An asparagine stands on a helix at the centre of the binding site on this target, a putative pterin-4-alpha-carbinolamine dehydratase, flanked by largely nonpolar residues and a neighbouring strand. The starting binder was a 69-residue minibinder. All structures described here were computed, and the binding outcomes are predictions drawn from them, not measurements.

Target sequence: MSLADNKCIPCRGGVPPVPNDRAQALLKELGRGWSLNAQGHLERLFTFPDFAQALAFVNKVGAIAEAEGHHPDLYLAWGKVKVEIWTHKINGLTESDFYLAAKADREFEPFRATAS

Starting binder: DDHDMPHIRFLKPGKARMKGTFKDPNGEEHDLFIIWFKDPNDPKIWHSISTIRNKKTGKTETIKETFKF

In silico complex, binder last:
Amino acid sequence: MSLADNKCIPCRGGVPPVPNDRAQALLKELGRGWSLNAQGHLERLFTFPDFAQALAFVNKVGAIAEAEGHHPDLYLAWGKVKVEIWTHKINGLTESDFYLAAKADREFEPFRATAS
Amino acid sequence: DDHDMPHIRFLKPGKARMKGTFKDPNGEEHDLFIIWFKDPNDPKIWHSISTIRNKKTGKTETIKETFKF
């Protein structure tokens, strides 16, 4: 089962963040491109040949976030999208953060594949 | 280098709305507003309408997209 196949679960607070060793294992499972930033949040920069494709990706990720009830921070510049993920209610990481990251990666695949 | 990237914010989680700004390659700033909605006939299909407004001239452009999940 891929991380992207799991449902994000809305955080109600009181849930402990994933332990650091678990977070590192999940980060390893996500693969290339994702890292923990200085605040301990998941972060990845996605690049595109033009603005239209970057915007399409923002739209896809935004729709996933609304459908899953779990929202990233999104940053957009010409041809670039940065996705930052953490669970605000606990100021830390939950497993749903890793699930959302994997879903963003899955949505990015068609943009890489269209280079042919 | 990504440290100068504007944040695009969900207006209110669960309301399927985002807004933000960006700079184009000419250095001009634009407002971005996005709405999403589910297709009335297929819950796996989502539609988006993105409105881009040049902050200097007021000129707007609308982009409509459809996604299947």
């Amino acid at each position: 089962m891929s991380l992207a196949d799991n449902k994000c679960i809305p955080c109600r607070g009181g849930v402990p963040p994933v332990p650091n060793d678990r977070a590192q294992a999940l980060l390893k499972e996500l693969g290339r491109g994702w890292s923990l930033n200085a605040q301990g949040h998941l972060e990845r920069l996605f690049t595109f040949p033009d603005f239209a494709q970057a915007l399409a990706f923002v739209n896809k990720v935004g729709a996933i976030a609304e459908a899953e009830g779990h929202h990233p921070d999104l940053y957009l510049a010409w041809g670039k999208v940065k996705v930052e993920i953490w669970t605000h209610k606990i100021n830390g990481l939950t497993e749903s953060d890793f699930y959302l990251a994997a879903k963003a990666d899955r949505e990015f695949e068609p943009f890489r594949a269209t280079a042919s | 280098d990504d440290h100068d990237m504007p944040h695009i914010r969900f207006l209110k989680p669960g309301k399927a709305r985002m807004k933000g700004t960006f700079k184009d390659p000419n250095g001009e700033e634009h407002d971005l507003f996005i709405i999403w909605f589910k297709d009335p006939n297929d819950p796996k299909i989502w539609h988006s309408i993105s409105t881009i407004r040049n902050k200097k001239t007021g000129k707007t452009e609308t982009i409509k997209e459809t996604f299947k999940f």

In the starting model, the asparagine, target N59, hydrogen-bonded to binder S48 and S50 and, through its backbone, to binder W36. The binder's strands covered the surrounding helix, while its N-terminal loop formed backbone hydrogen bonds with target L74 and L76. Each trial edited the current lead, meaning the best design up to that point.

## Trial 1: D2Y and M18I

The binder with D2Y and M18I was predicted to be a weaker hit than the starting design. Loop residue 2 exchanged a like-charge approach to target E43 for contact with target L45 and K82. On the first strand, however, isoleucine only grazed target V58 and L74, whereas methionine had rested against L74. Binder H7, A16 and S48 also lost hydrogen bonds, which may have outweighed any relief of repulsion. Neither edit was kept.

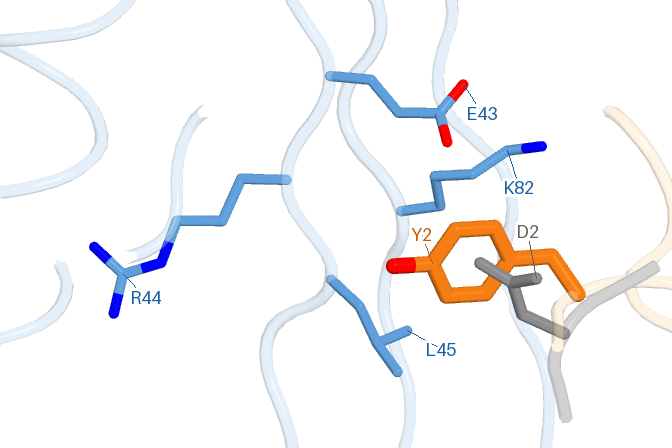
D2Y near target E43, L45 and K82, with the old side chain gray, the new one orange and target residues blue. The close-ups each come from a single predicted structure, whose polar contacts are dashed; the discussion ignores those that don't recur across predictions.

## Trial 2: H7L

The modeled complex suggested that H7L loosened binding relative to the current lead. Leucine in this loop position still lay against target D73 and Y75, but could not reproduce histidine's hydrogen bond to D73. The target carboxylate probably favors a polar partner, and histidine was retained.

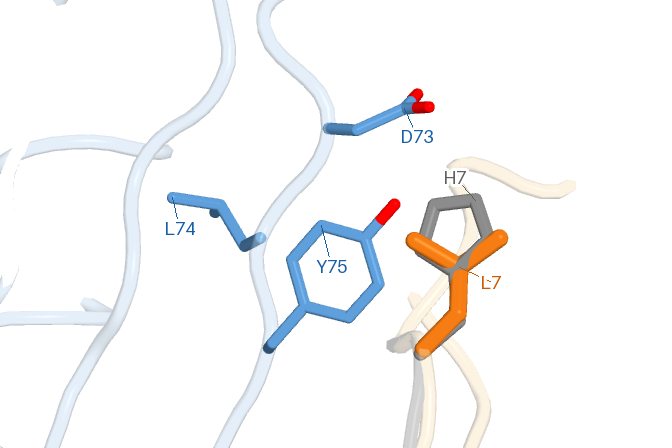
H7L beside target D73, L74 and Y75.

## Trial 3: W46R and E65Y

W46R with E65Y gave a better predicted binder. On the third strand, tryptophan had covered target A63, E66 and A67, whereas arginine met only A67. On the fourth, tyrosine preserved the contact with target A56 and extended to N59, plausibly covering the helix better than a charged glutamate. Binder F67 gained target A63, while binder F10 lost its helix contacts. The edits were not tested separately, and both entered the current lead.

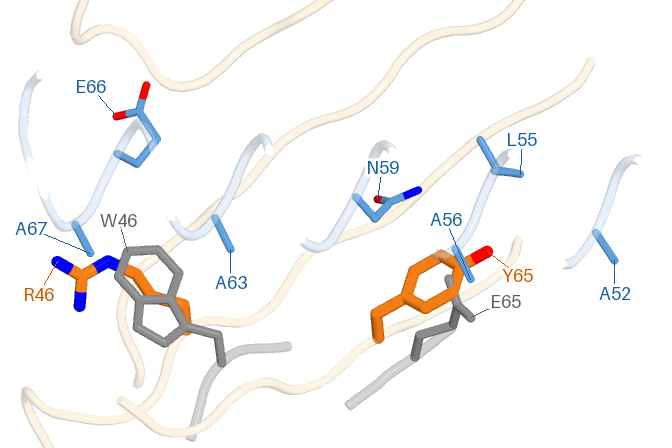
E65Y and W46R with target A56, N59, A63, E66 and A67.

## Trial 4: P25Y

For the P25Y variant, the computed verdict was a roughly equivalent binder. Tyrosine leaned on target W78 as the loop proline had, while binder D24 lost its contact with that tryptophan. A larger aromatic surface brought no evident advantage, and proline stayed.

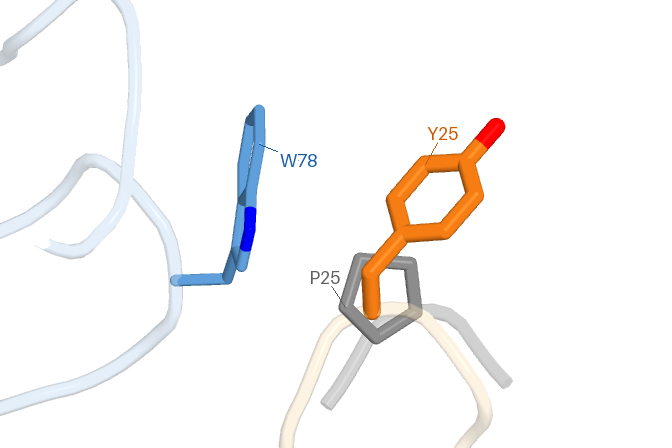
P25Y next to target W78.

## Trial 5: I8W and S48R

Against the target, the variant with I8W and S48R was predicted to perform far worse than the current lead. Binder I8 had formed a backbone hydrogen bond with target L74 and touched L76, while third-strand S48 had hydrogen-bonded to target N59. The variant could not be placed reliably, so its contacts are unknown. Either bulky replacement may have crowded a close-fitting position, and both were dropped.

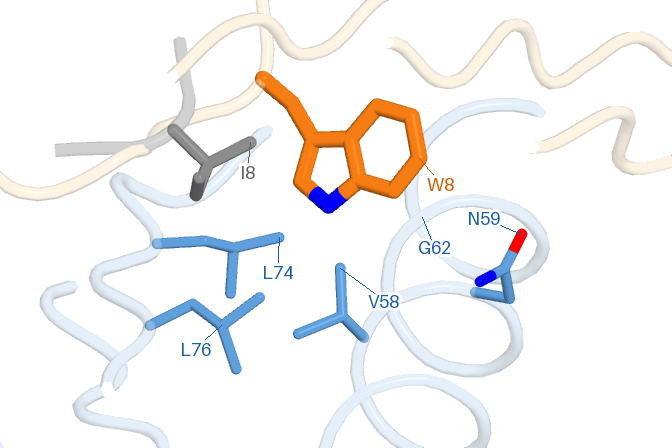
I8W near target V58, L74 and L76, with the variant superimposed on the earlier design's pose.

## Trial 6: D1Y

Benchmarked against the current lead, D1Y ranked about equally for predicted binding. The binder's first residue only brushed target K80 in either form. Binder R9 gained a salt bridge with target D73, but the losses included the backbone hydrogen bond from binder P6 to target L76. These shifts may have offset each other, and the edit was not retained.

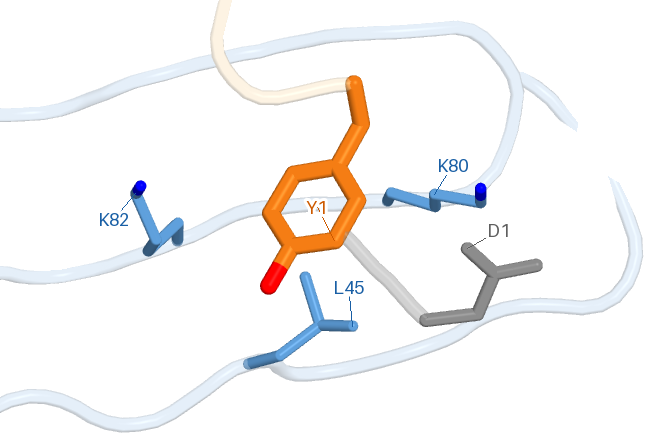
D1Y near target L45, K80 and K82, with the old binder superimposed on the new pose.

## Trial 7: F22W and I34G

With F22W and I34G, the binder was a weaker predicted hit than the current lead. First-strand residue 22 kept contact with target F51 but lost W78, and glycine on the second strand gave up isoleucine's contact with target N59. Glycine also tends to destabilize strands, although the loss cannot be assigned to either edit. Both were discarded.

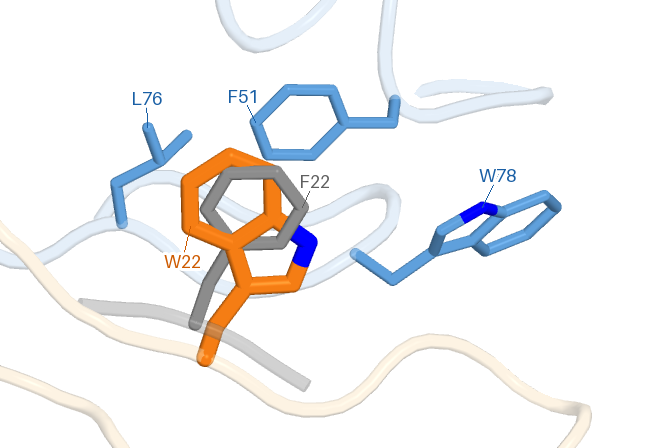
F22W with target F51, L76 and W78.

## Trial 8: I52Y

Modeling suggested that I52Y left binding essentially unchanged. Third-strand isoleucine had scarcely reached target F51 and L55, whereas tyrosine settled against L55. Binder Y65 also reached that leucine, but binder R46 lost target A67. The added coverage yielded no net gain and was not carried forward.

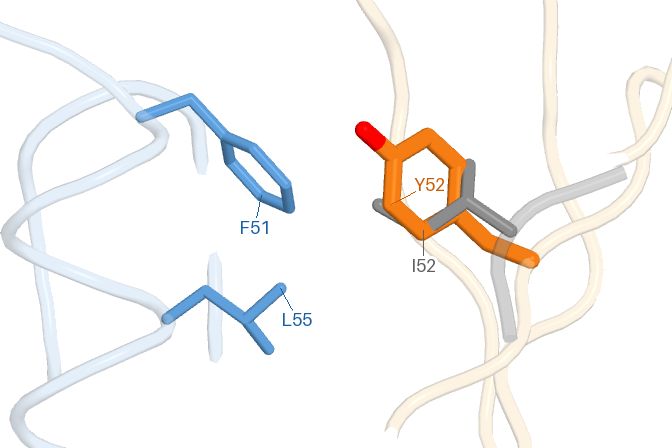
I52Y beside target F51 and L55.

## Trial 9: M5K and Y65H

M5K with Y65H gave a worse predicted binder. Loop methionine had nestled among target L45, Y75 to A77 and K80 to K82, while lysine merely skimmed Y75, and binder P6 lost its backbone hydrogen bond. Histidine at binder position 65 touched target L55 and A56 instead of A56 and N59. A positive charge plausibly suits the lysine-bordered nonpolar patch poorly, but histidine may also have contributed. Neither edit was kept.

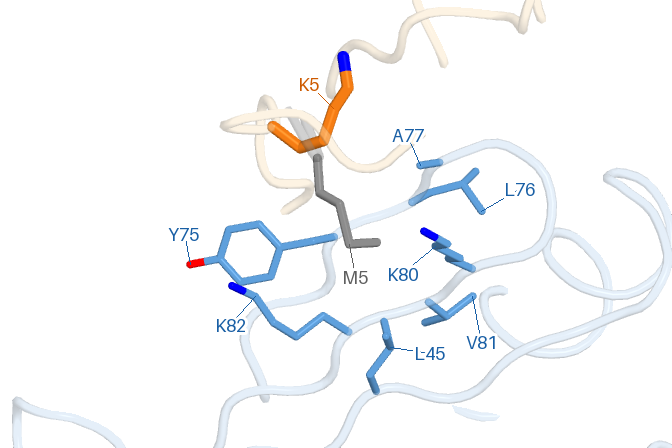
M5K among target L45, Y75, A77, K80 and K82.

## Trial 10: I34M

The predicted verdict on I34M was a binder about equivalent to the current lead. This second-strand side chain shifted its contact from target N59 to V58, and binder R46 lost target A67. The position apparently accommodated another nonpolar residue of similar size, but isoleucine remained.

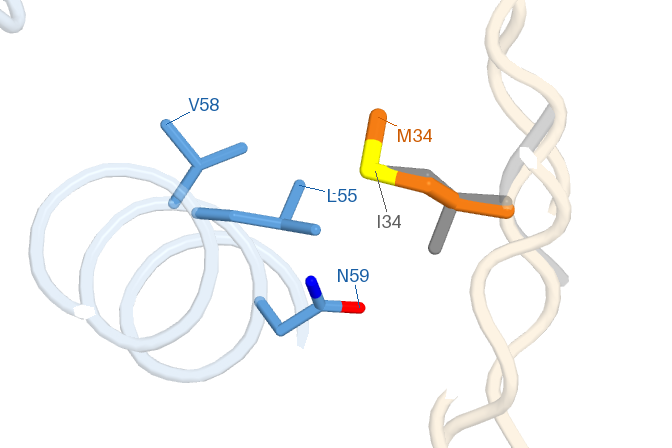
I34M with target L55, V58 and N59.

## Trial 11: F10D and F69W

The variant carrying F10D and F69W was computed to perform worse than the current lead. Loop phenylalanine had rested on target H71, whereas aspartate found no stable partner. At the binder's C terminus, tryptophan kept target A63 but traded I64 for A67. Binder H7 also lost its hydrogen bond to target D73, which now paired with binder R9. Reduced nonpolar contact at either edited position could explain the result, and both edits were dropped.

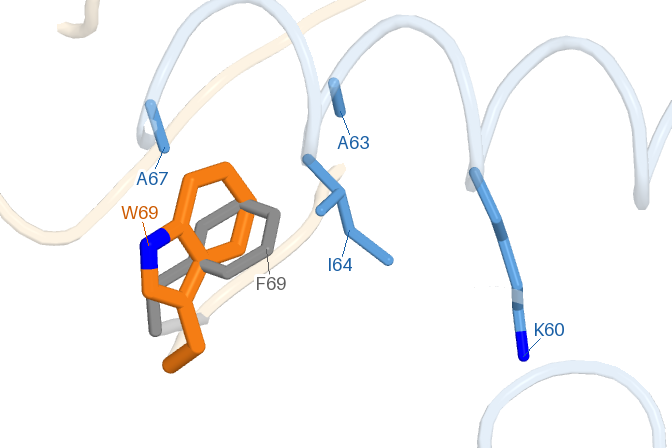
F69W near target K60, A63, I64 and A67.

## Trial 12: S50T and Y65E

Compared with the current lead, the variant with S50T and Y65E ranked far lower for predicted binding. Third-strand threonine preserved serine's contact with target L55 and its hydrogen bond to N59. Glutamate, however, lost tyrosine's hold on target A56 and hardly reached N59. Binder M5 and I8 also shed contacts. The reversal at position 65 seems the likelier cause, though it was not isolated. Neither edit was retained.

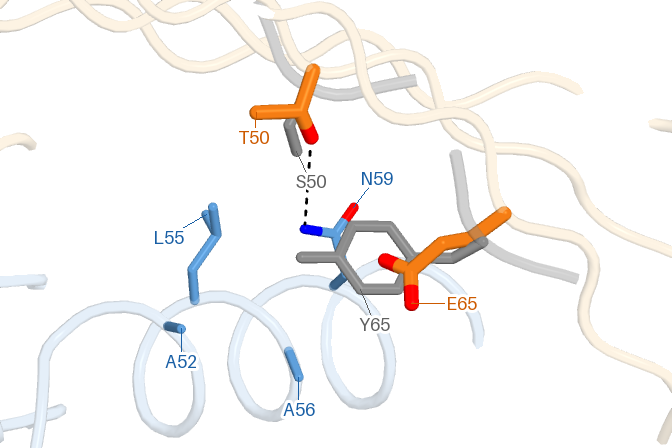
Y65E and S50T with target A52, L55, A56 and N59.

## Trial 13: Y65I

The binder with Y65I was predicted to be a hit comparable to the current lead. Isoleucine covered target A56 and N59 as tyrosine had, suggesting that nonpolar bulk mattered more here than an aromatic ring or a hydroxyl. Tyrosine stayed.

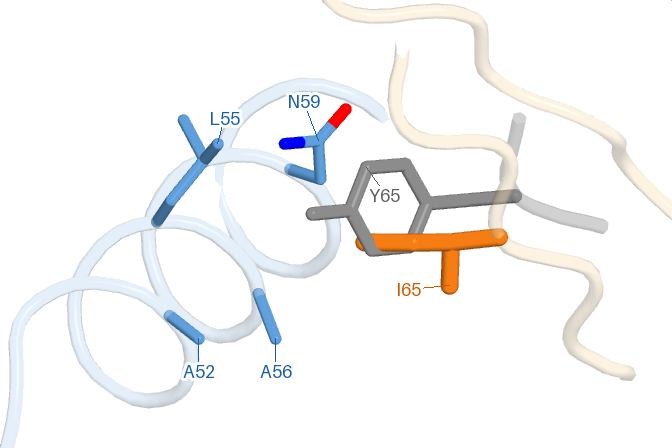
Y65I beside target A56 and N59.

## Trial 14: M5L

The modeled complex indicated that M5L did not appreciably change binding. Leucine contacted only target Y75 and K82 within methionine's broad patch. Full coverage therefore appeared dispensable, at least with a nonpolar replacement. Methionine was retained.

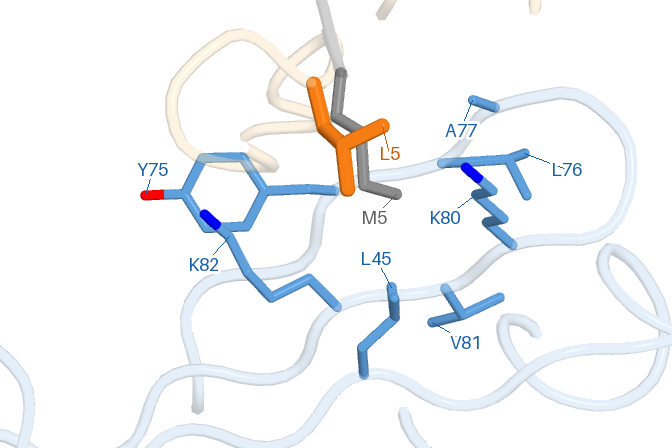
M5L among target L45, Y75, A77, K80 and K82.

## Trial 15: P6S and G14K

P6S with G14K gave a better predicted binder. Both lay in the N-terminal loop, where serine preserved the backbone hydrogen bond to target L76. Glycine had lightly touched target E66 and H71, and lysine made no persistent contact. Binder I8 gained side-chain contact with target L74, but the contacts at the edited positions did not explain the improvement. Both edits joined the current lead.

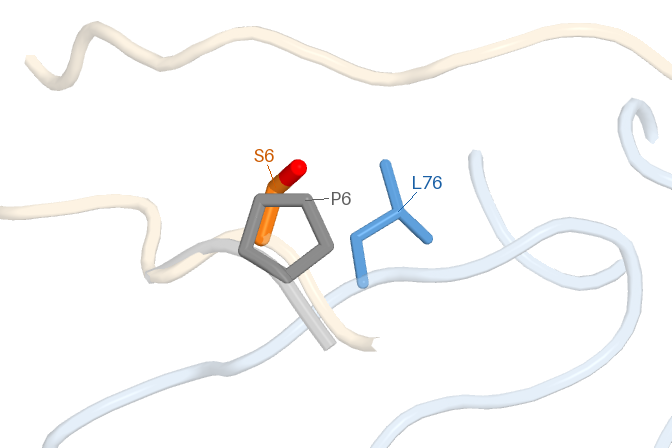
P6S next to target L76.

## Trial 16: M18A

For M18A, the computed verdict was an improved binder. Shortening this first-strand side chain removed its contact with target L74, but binder F10 now lay against target G62, P72 and L74. Alanine may have made room for the ring, outweighing contacts lost by binder I8 and F22. The variant became the current lead.

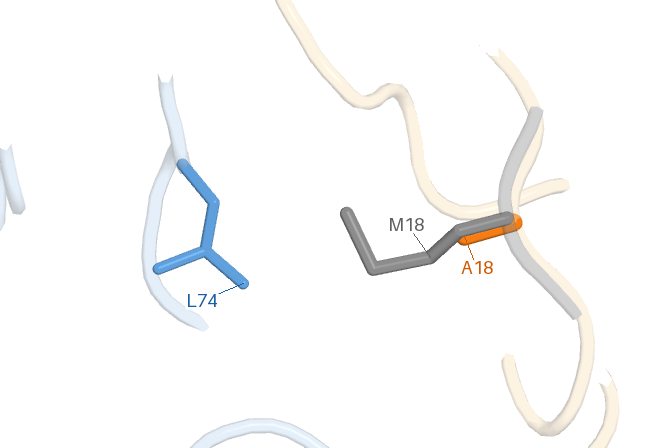
M18A beside target L74.

## Trial 17: F10E and K15G

Against the target, the variant with F10E and K15G was predicted to perform far worse than the current lead. Binder residue 10 left its seat on target G62, H71, P72 and L74 for Y75, bringing its negative charge close to target D73. Loop residue 15 kept only a glancing contact with target H71 and E66, and binder H7 disengaged from target D73. Lost nonpolar burial and charge repulsion are plausible causes, though glycine may also have loosened the loop. Both edits were discarded.

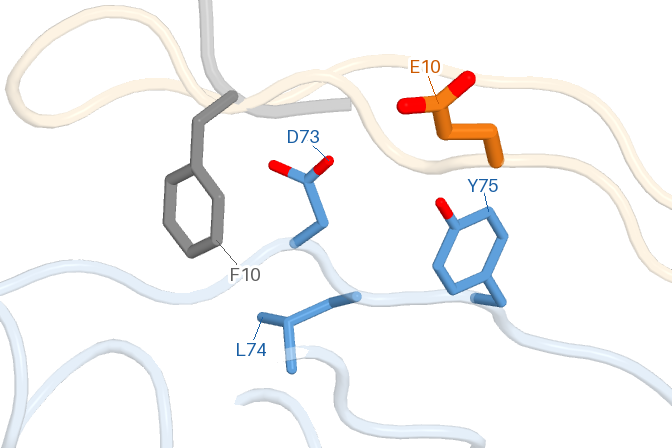
F10E near target D73, L74 and Y75, with the old binder superimposed on the new pose.

## Trial 18: I34W and F67E

Benchmarked against the current lead, the variant with I34W and F67E ranked far lower for predicted binding. Tryptophan pressed against target L55 and V58, where isoleucine had only grazed V58 and N59. Fourth-strand glutamate formed a salt bridge with target K60 but surrendered phenylalanine's contacts with N59 and A63. Binder L32, W36 and F69 also lost contacts. The salt bridge probably could not repay lost aromatic coverage, crowding by tryptophan, or both. Neither edit was kept.

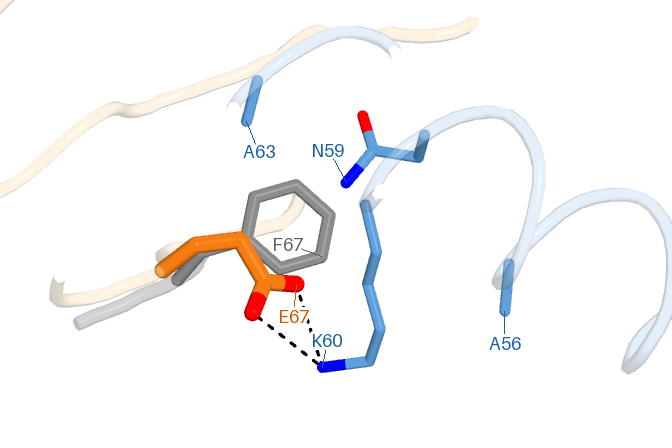
F67E with target A56, N59, K60 and A63.

## The resulting design and the target's preferences

The best design was the lead from trial 16, carrying P6S, G14K, M18A, W46R and E65Y. It was predicted to bind far better than the starting design, and its interface was modeled with confidence.

Final binder: DDHDMSHIRFLKPKKARAKGTFKDPNGEEHDLFIIWFKDPNDPKIRHSISTIRNKKTGKTETIKYTFKF

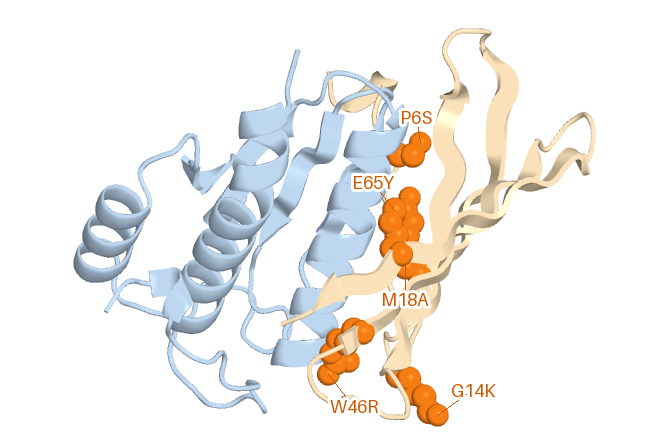
The whole final complex, with the target pale blue, the binder pale orange and side chains that differ from the start as orange spheres.

Along the target strand, the predictions favored a binder loop with backbone hydrogen bonds from positions 6 and 8, methionine or leucine at 5, and histidine at 7 to hydrogen-bond with target D73. They also favored phenylalanine at binder position 10, seated between target helix and strand, with a small alanine at 18 apparently leaving it room.

Over the helix, the favored designs kept binder W36, S48 and S50 as hydrogen-bonding partners of target N59. Around them lay tyrosine or isoleucine at binder position 65, phenylalanines at 67 and 69, and a medium-sized nonpolar residue at 34. Tyrosine at 1, 25 or 52 offered no predicted gain.

The predictions argued against charge at binder positions 5, 10, 65 and 67, much larger residues at 8 and 48, and either extreme of size at 34. These cautions came from paired edits, so each remains an inference.